Engineer: The target is an AB hydrolase-1 domain-containing protein from an unclassified Mesotoga, possibly just one domain of it.

Target sequence: MKNSVLAVIALLSTSLFAQDVPELYSAPVKKVQVGEIEMAYKVFGKGSPLLMIAGYGSPLESWDPYVVSALSKEFTVIVFDNRGIGRSTTSNATPSIELFAKGAADLVRTIGFEKVSVMG

Starting antibody Fv, numbered sequentially along each chain: VH: EVQLVQSGAEVKKPGESLKISCKGSGYDITEHLIGWVRQMPGEGLEWLGIISTEADQTKYSPSFQGQVTISVDKSINTAYLHWSSLKASDTAMYFCAREKYIPLDFYDNLYVADPWGQGTLVTVSS VL: EIQMTQSPSTLSASVGDRVTITCRASQSITKRLAWYQQKPGKAPKLLIYKASTLQSGVPSRFSASGSGTEFTLTISGLQPDDFATYYCQQADYNSFAFGQGTKVEIK

Predicted complex (target, then binder):
Amino acid sequence: MKNSVLAVIALLSTSLFAQDVPELYSAPVKKVQVGEIEMAYKVFGKGSPLLMIAGYGSPLESWDPYVVSALSKEFTVIVFDNRGIGRSTTSNATPSIELFAKGAADLVRTIGFEKVSVMG
Amino acid sequence: EVQLVQSGAEVKKPGESLKISCKGSGYDITEHLIGWVRQMPGEGLEWLGIISTEADQTKYSPSFQGQVTISVDKSINTAYLHWSSLKASDTAMYFCAREKYIPLDFYDNLYVADPWGQGTLVTVSS
Amino acid sequence: EIQMTQSPSTLSASVGDRVTITCRASQSITKRLAWYQQKPGKAPKLLIYKASTLQSGVPSRFSASGSGTEFTLTISGLQPDDFATYYCQQADYNSFAFGQGTKVEIK
């Protein structure tokens, strides 16, 4: 004797707009060696390259994801964790604005951007 | 353990096309530039071009512009060198290499090739 | 459009010799210079970058110096494994230029 169970599954029609995760969160984290540290970054969007430099001590996730999404429609957006922030490592070097600026420049040169527009 | 592995040797006739693959192993090839170099028998090294996978930009040696195409398929971590119409003078060893940025001064830049692929020998003869 | 000129084109030497290879740039390249070693049928191998910095795993008998337009590679106490062709290269984003090579041969 076979016991057959007919399950009537009421499938909830979830919105067919699957939740759009902003690219700031869904884009893969990449890491690359830059001098003596490893820097974490994300690259997404299409257009002229735009390097976004967060405020002091702020990780790349600190940006408004909807502002970044709007920018990524016109720019190839580059966001990153500077030395000692988020997923990036640090060194014994004394912190300075010059050190952080050079780190940003070295990152974009490493991953192959010759020139970028900058916003902060 | 970072390696670039190239497709095998090829024997071609003049006028045929060629596509050499260069697969990254142990790293994501979007992290650095990829360069291509040619070496004709008994000759020195000739730069062909580079590709920035993140910027989706290529730059070719003026001597080879219009003859060769460099591309990347990010989904399989592979770069390509493509010739549309080979000549007997294109007989050579072809190398890919990872082009790493080496910091110098703030406004200075240096790229070095490390590692190199093992090379792909292409023989073009009638 | 930077041109790199190596000398000599060929160099005959014995095991144990001290050999020096020169590379000249057509204009100043500061320290934007690398040296490569290539054995027949093999890919080049990075030896030195930033004009004088040894790549990891390169024997200390290799050394290099220079800045601007004049650069040298020196092998102190030549070994059998060192018979190869050596290339200098200047490479920035806008210009990739190899020297023509220096073949180091036995005798």

Analyst: Every structure and binding outcome here is a computational prediction, not a measurement.

Engineer: What happens with heavy-chain His32→Asn + Glu54→Ala + Asp108→Ser?

Analyst: Predicted binding is much weaker. In CDR-H2, Glu54 forms a salt bridge with target Lys30 and lies against target Val43 and Phe113. Alanine keeps only Phe113, although heavy-chain Asp28 picks up Lys30. In CDR-H1, Asn32 loosens histidine's hold on target Val32, and Glu31 loses its packing there. Ser108 gives up a marginal CDR-H3 contact with target Arg109. The damage cannot be assigned to one substitution.

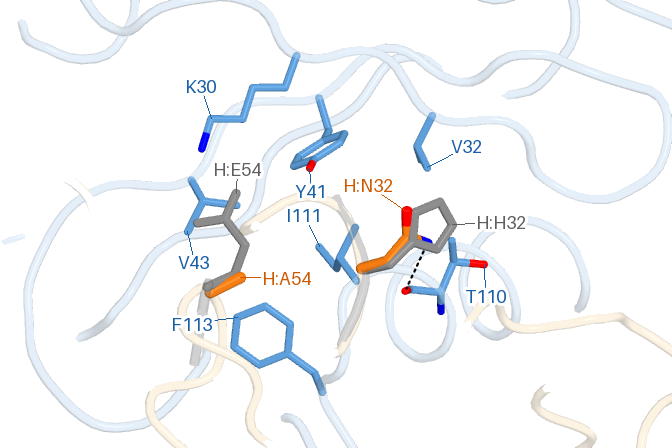
Heavy-chain Glu54→Ala + His32→Asn near target Lys30, Val32, Val43 and Phe113, with old side chains gray, new ones orange and target residues blue. Each close-up shows one of several predicted models, with close polar atoms joined by dashes; a bond that most other predictions lack is treated as absent in the text.

Engineer: And heavy-chain Asp28→Val + Glu54→Thr + Asp108→Lys?

Analyst: A large predicted loss, with no reliable binding pose. Both acids near target Lys30 disappear, and a positive charge arrives near target Arg109. Poorer charge pairing is a plausible cause.

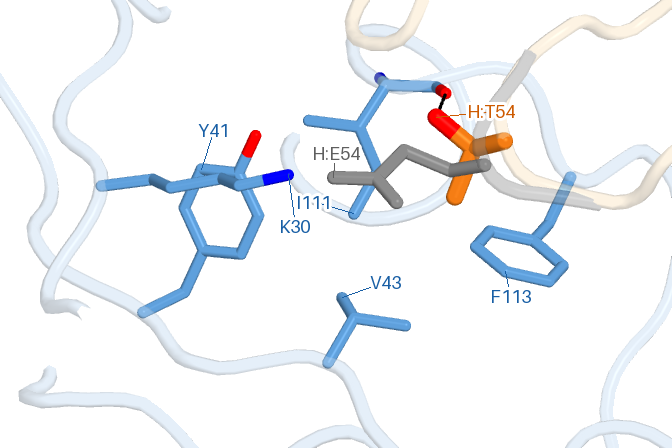
Heavy-chain Glu54→Thr near target Lys30, Val43 and Phe113.

Engineer: What about heavy-chain His32→Ile alone?

Analyst: It is predicted to impair binding. Isoleucine might seem a natural partner for target Val32, but it makes no lasting contact. Heavy-chain Thr30 also loses its hydrogen bond to target Lys30, and Glu31 and Glu54 lose packing on the target's strands. New hydrogen bonds from heavy-chain Ser52 and Glu54 apparently fail to compensate.

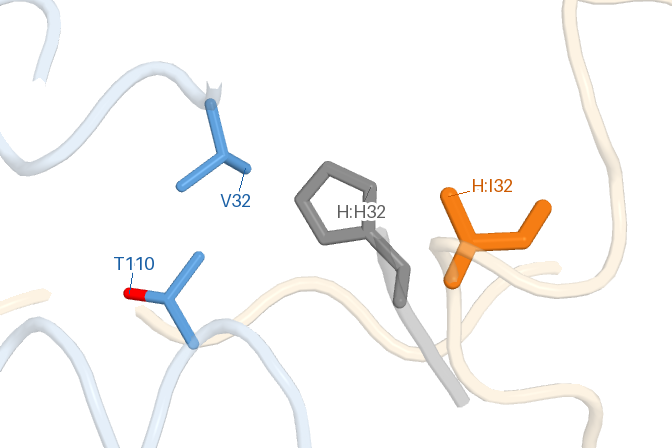
Heavy-chain His32→Ile near target Val32 and Thr110.

Engineer: How does heavy-chain Ala55→Tyr fare?

Analyst: It is predicted to be strongly deleterious, and the antibody finds no convincing placement. Ala55 in CDR-H2 rests against target Phe113, where there is probably too little room for another ring.

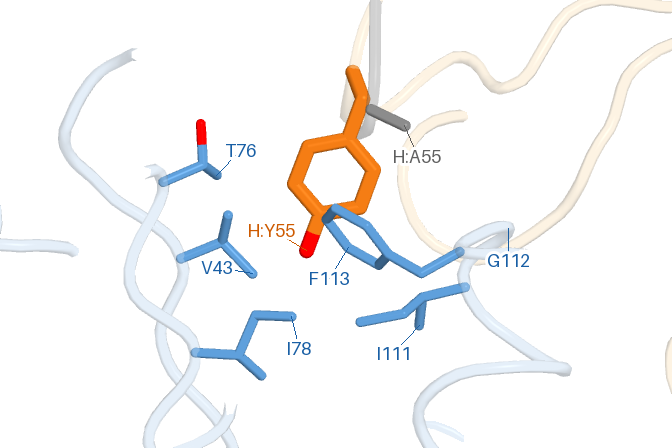
Heavy-chain Ala55→Tyr overlaid on the earlier pose, near target Val43, Ile111 and Phe113.

Engineer: What does heavy-chain Tyr101→Trp do?

Analyst: The modelled interface deteriorates sharply, leaving no trustworthy pose. This CDR-H3 tyrosine lies along a target helix, against Asp106, Arg109 and Thr110, and hydrogen-bonds to Asp106 and Arg109. Tryptophan is aromatic too, but its greater bulk and missing hydroxyl may spoil that fit.

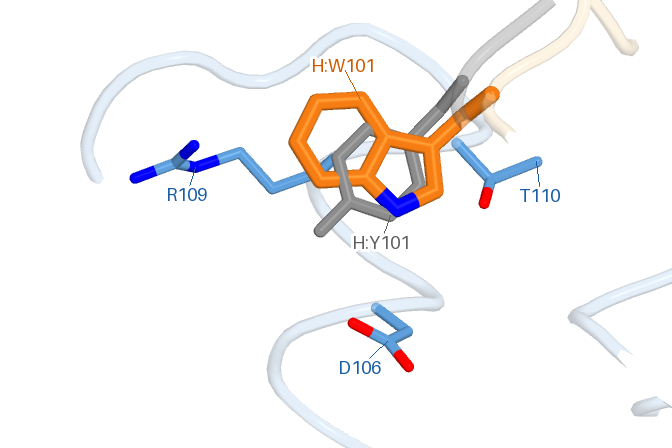
Heavy-chain Tyr101→Trp beside target Asp106, Arg109 and Thr110.

Engineer: And heavy-chain Asp105→Thr?

Analyst: It is predicted to be neutral. Either side chain at this CDR-H3 position only grazes target Lys102 and Arg109, so the charge seems dispensable. Salt bridges appear from heavy-chain Asp28 to target Lys30 and heavy-chain Lys59 to target Glu114, without evident benefit. The starting design remains the incumbent.

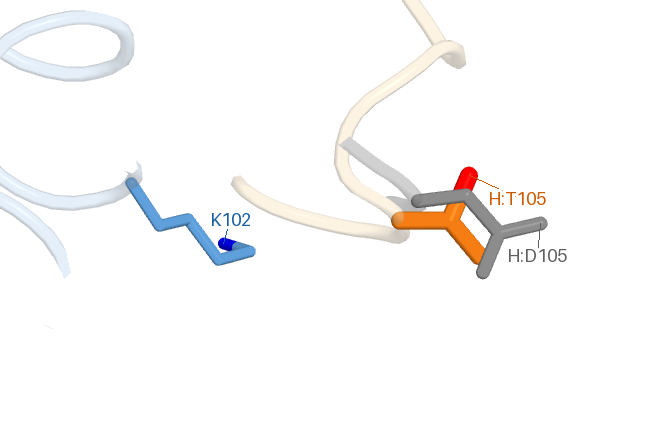
Heavy-chain Asp105→Thr near target Lys102.

Engineer: What about heavy-chain Ser52→Gln?

Analyst: Predicted binding is essentially unchanged. Ser52 in CDR-H2 touches target Gly112 and hydrogen-bonds to its backbone. The longer glutamine bonds to the backbone of target Ile111 instead and lies against both Gly112 and Phe113, while heavy-chain Glu54 loses contact with Phe113. It looks like an even trade, and the incumbent stays.

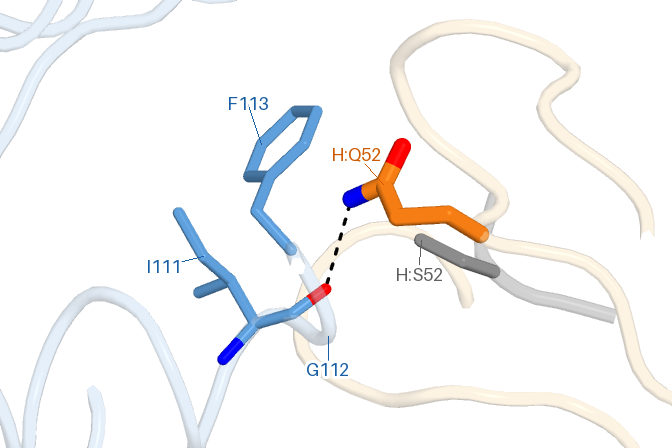
Heavy-chain Ser52→Gln beside target Ile111, Gly112 and Phe113.

Engineer: What if the candidate is heavy-chain Ser52→Gln + Asn109→Tyr + Leu110→Phe?

Analyst: This is predicted to improve binding, and it becomes the incumbent. Gln52 behaves as before. In CDR-H3, Asn109 has no stable contact, whereas tyrosine settles against target Arg109, whose flat, charged end suits an aromatic ring. Position 110 stays off the target with either residue. Heavy-chain Asp28 gains the salt bridge to target Lys30, while Glu31 and Glu54 lose some packing and Tyr101 loses its hydrogen bond to target Arg109. Since Gln52 alone is neutral, the new tyrosine is a likely contributor, but its effect is not isolated.

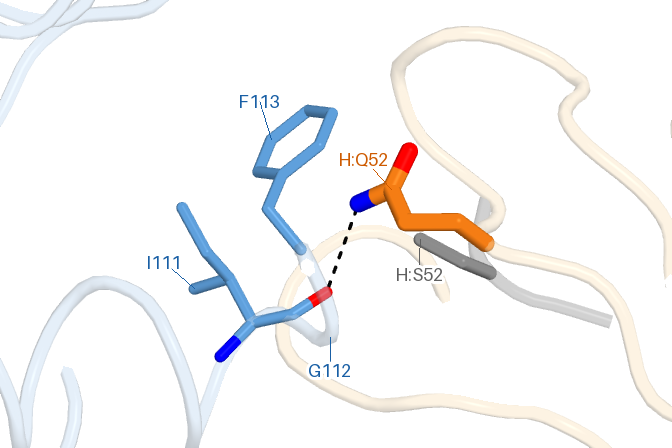
Heavy-chain Ser52→Gln from this candidate, with target Ile111, Gly112 and Phe113.

Engineer: Building on that, what of heavy-chain Gln57→Phe + Tyr101→Leu + Tyr111→Val?

Analyst: Predicted binding is far weaker, and no dependable pose emerges. Gln57 only skims target Pro49 and Phe113. The tyrosines probably matter more: Tyr101 hydrogen-bonds to target Asp106, and Tyr111 to the backbone of target Arg109. Leucine and valine side chains can do neither.

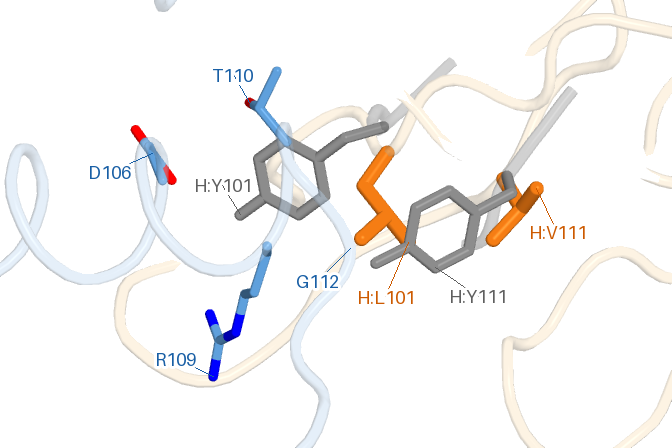
Heavy-chain Tyr101→Leu + Tyr111→Val overlaid on the earlier pose, near target Asp106, Arg109 and Thr110.

Engineer: And heavy-chain Pro103→Gln + Phe106→Gln + light-chain Tyr93→Lys?

Analyst: The combination is predicted to impair binding severely, with no credible pose. Phe106 covers target Lys102 and Ala105 on the helix, and its backbone hydrogen-bonds to target Arg109. Pro103 makes little contact but may stiffen CDR-H3, while Tyr93 in CDR-L3 leans on target Glu114. Lysine could in principle pair with that glutamate, but any benefit is hidden, perhaps by lost ring packing or a changed loop shape.

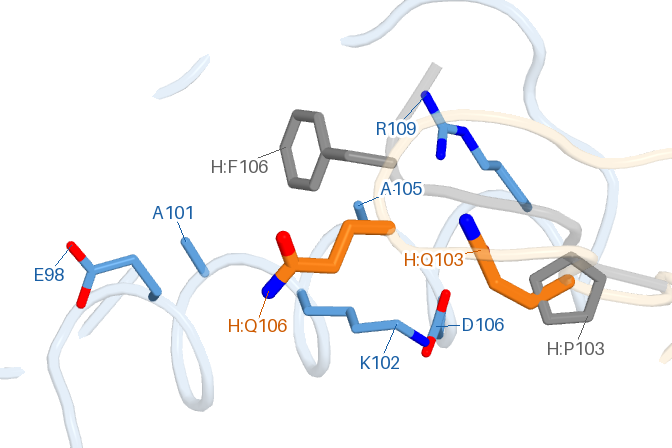
Heavy-chain Phe106→Gln + Pro103→Gln overlaid on the earlier pose, near target Lys102, Ala105, Asp106 and Arg109.

Engineer: How about heavy-chain Tyr101→Asn?

Analyst: A large predicted loss, with the placement left uncertain. Asparagine can form hydrogen bonds, but it is probably too short to reach target Asp106 while covering Arg109 and Thr110.

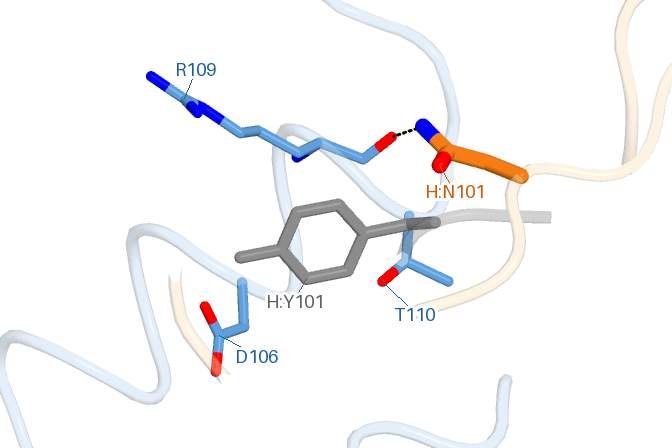
Heavy-chain Tyr101→Asn beside target Asp106, Arg109 and Thr110.

Engineer: And heavy-chain Tyr101→Glu?

Analyst: It is predicted to be highly deleterious, again without a reliable pose. Glutamate might pair with target Arg109, but it lacks the ring and would bring a negative charge toward target Asp106.

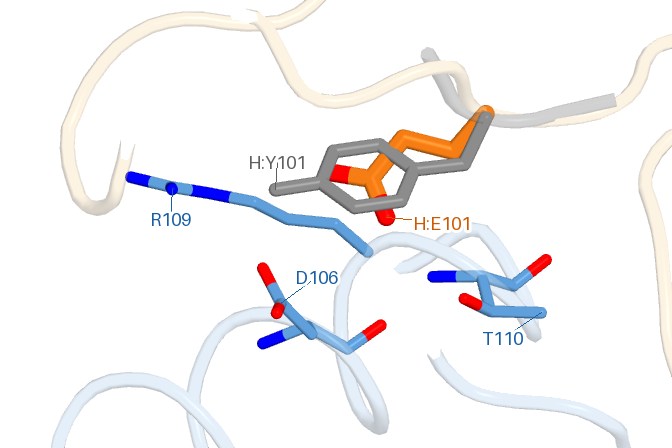
Heavy-chain Tyr101→Glu overlaid on the earlier pose, near target Asp106, Arg109 and Thr110.

Engineer: What does heavy-chain Leu33→Lys do?

Analyst: Predicted binding is stronger, and this candidate becomes the incumbent. Lysine at this CDR-H1 position rests on target Gly112 just as leucine does, presumably through its hydrocarbon stem. The salt bridge from heavy-chain Asp28 to target Lys30 disappears. These contacts do not explain the gain.

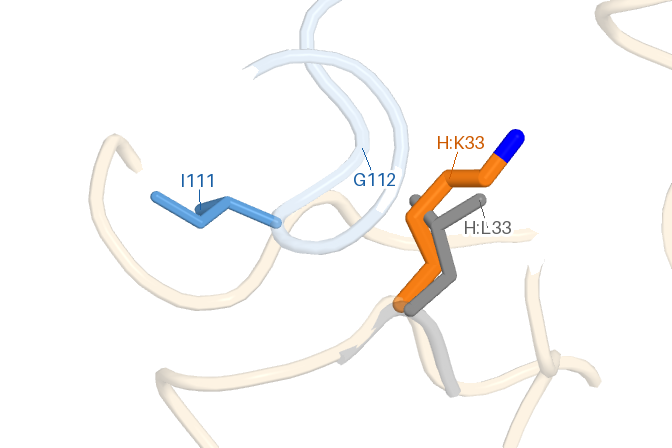
Heavy-chain Leu33→Lys beside target Ile111 and Gly112.

Engineer: With Lys33 in place, what about heavy-chain Tyr101→Trp?

Analyst: The modelled interface deteriorates greatly, though this time a pose forms. Tryptophan covers the same helix residues and reaches target Val34, but loses the hydrogen bond to target Asp106. Heavy-chain Phe106 trades target Ala105 for Glu98 and loses its backbone bond to target Arg109, while heavy-chain Lys59 loses its salt bridge to target Glu114. Despite new contacts from heavy-chain Asp28 and Glu54, the larger ring seems to unsettle the fit.

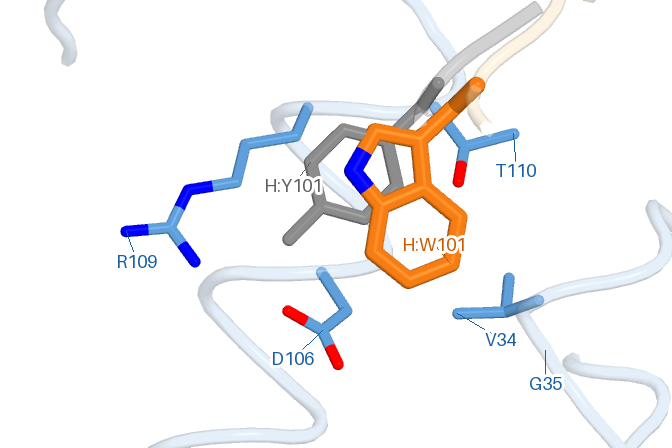
Heavy-chain Tyr101→Trp near target Val34, Asp106, Arg109 and Thr110.

Engineer: And heavy-chain Tyr101→Arg?

Analyst: Predicted binding drops steeply, with no convincing pose. Arginine could complement target Asp106, but it would sit beside the like charge of target Arg109. The site seems to need tyrosine's particular pairing of ring and hydroxyl.

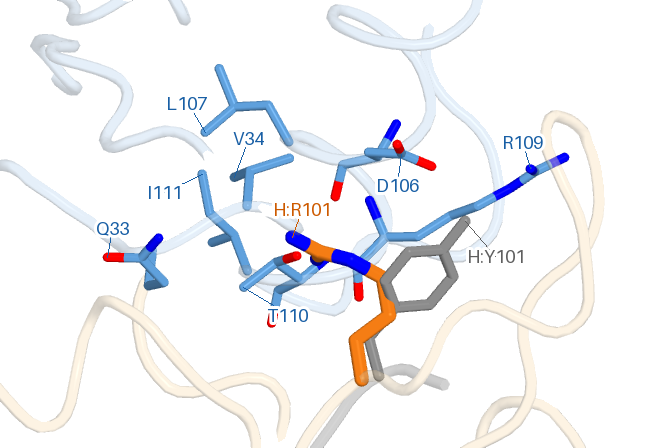
Heavy-chain Tyr101→Arg overlaid on the earlier pose, near target Asp106, Arg109 and Thr110.

Engineer: What about heavy-chain Glu31→Trp + Tyr109→Gln + light-chain Tyr93→Trp?

Analyst: A large predicted loss, and the pose is unresolved. In the incumbent, Glu31 brushes target Lys31, Val32 and their neighbours, and light-chain Tyr93 brushes target Glu114. Tryptophans could crowd either spot, while glutamine removes the ring lying on target Arg109. Their separate effects are unknown.

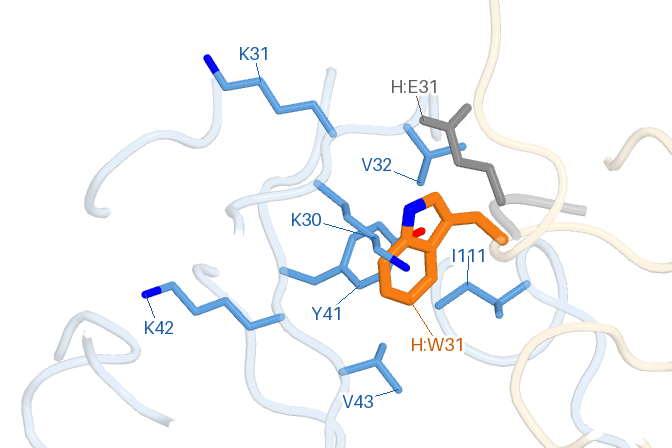
Heavy-chain Glu31→Trp overlaid on the earlier pose, near target Lys31, Val32, Tyr41 and Ile111.

Engineer: Which design comes out best overall?

Analyst: The one carrying heavy-chain Leu33→Lys + Ser52→Gln + Asn109→Tyr + Leu110→Phe. Its predicted binding is stronger than the starting design's, with moderate confidence in the modelled interface.

Its sequence: VH: EVQLVQSGAEVKKPGESLKISCKGSGYDITEHKIGWVRQMPGEGLEWLGIIQTEADQTKYSPSFQGQVTISVDKSINTAYLHWSSLKASDTAMYFCAREKYIPLDFYDYFYVADPWGQGTLVTVSS VL: EIQMTQSPSTLSASVGDRVTITCRASQSITKRLAWYQQKPGKAPKLLIYKASTLQSGVPSRFSASGSGTEFTLTISGLQPDDFATYYCQQADYNSFAFGQGTKVEIK

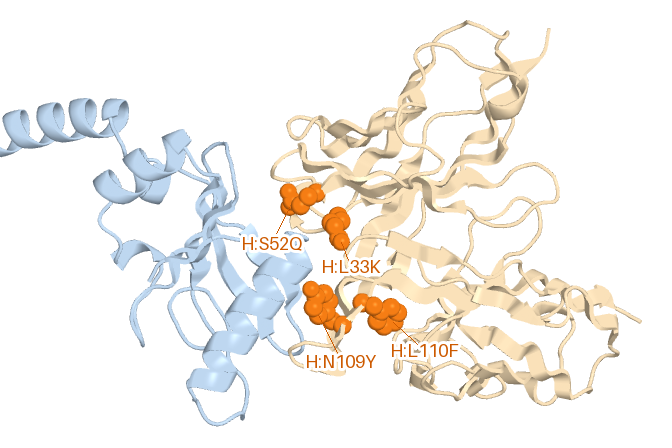
The final complex, with the target pale blue, the antibody pale orange and side chains that differ from the start as orange spheres.

Engineer: So what does this target want from a binder?

Analyst: The predictions favor aromatic CDR-H3 side chains along the target helix from Lys102 to Thr110. Heavy-chain Tyr101 is the clearest requirement, bonding to target Asp106 and covering Arg109 and Thr110. Heavy-chain Phe106, Tyr109 and Tyr111 also gather around target Arg109, though their value is seen only in combined substitutions.

Where that helix runs into the target's Gly112 loop, they favor lysine over leucine at heavy-chain 33, serine or glutamine at 52 for a backbone hydrogen bond, and a small residue at 55 against target Phe113. At the edges, the best model pairs heavy-chain Thr30 and Glu54 with target Lys30, and heavy-chain Lys59 with target Glu114.

They argue against replacing heavy-chain Tyr101, putting a bulky ring at 55 or isoleucine at 32, and combinations that strip away the CDR-H3 rings or the acid at 54.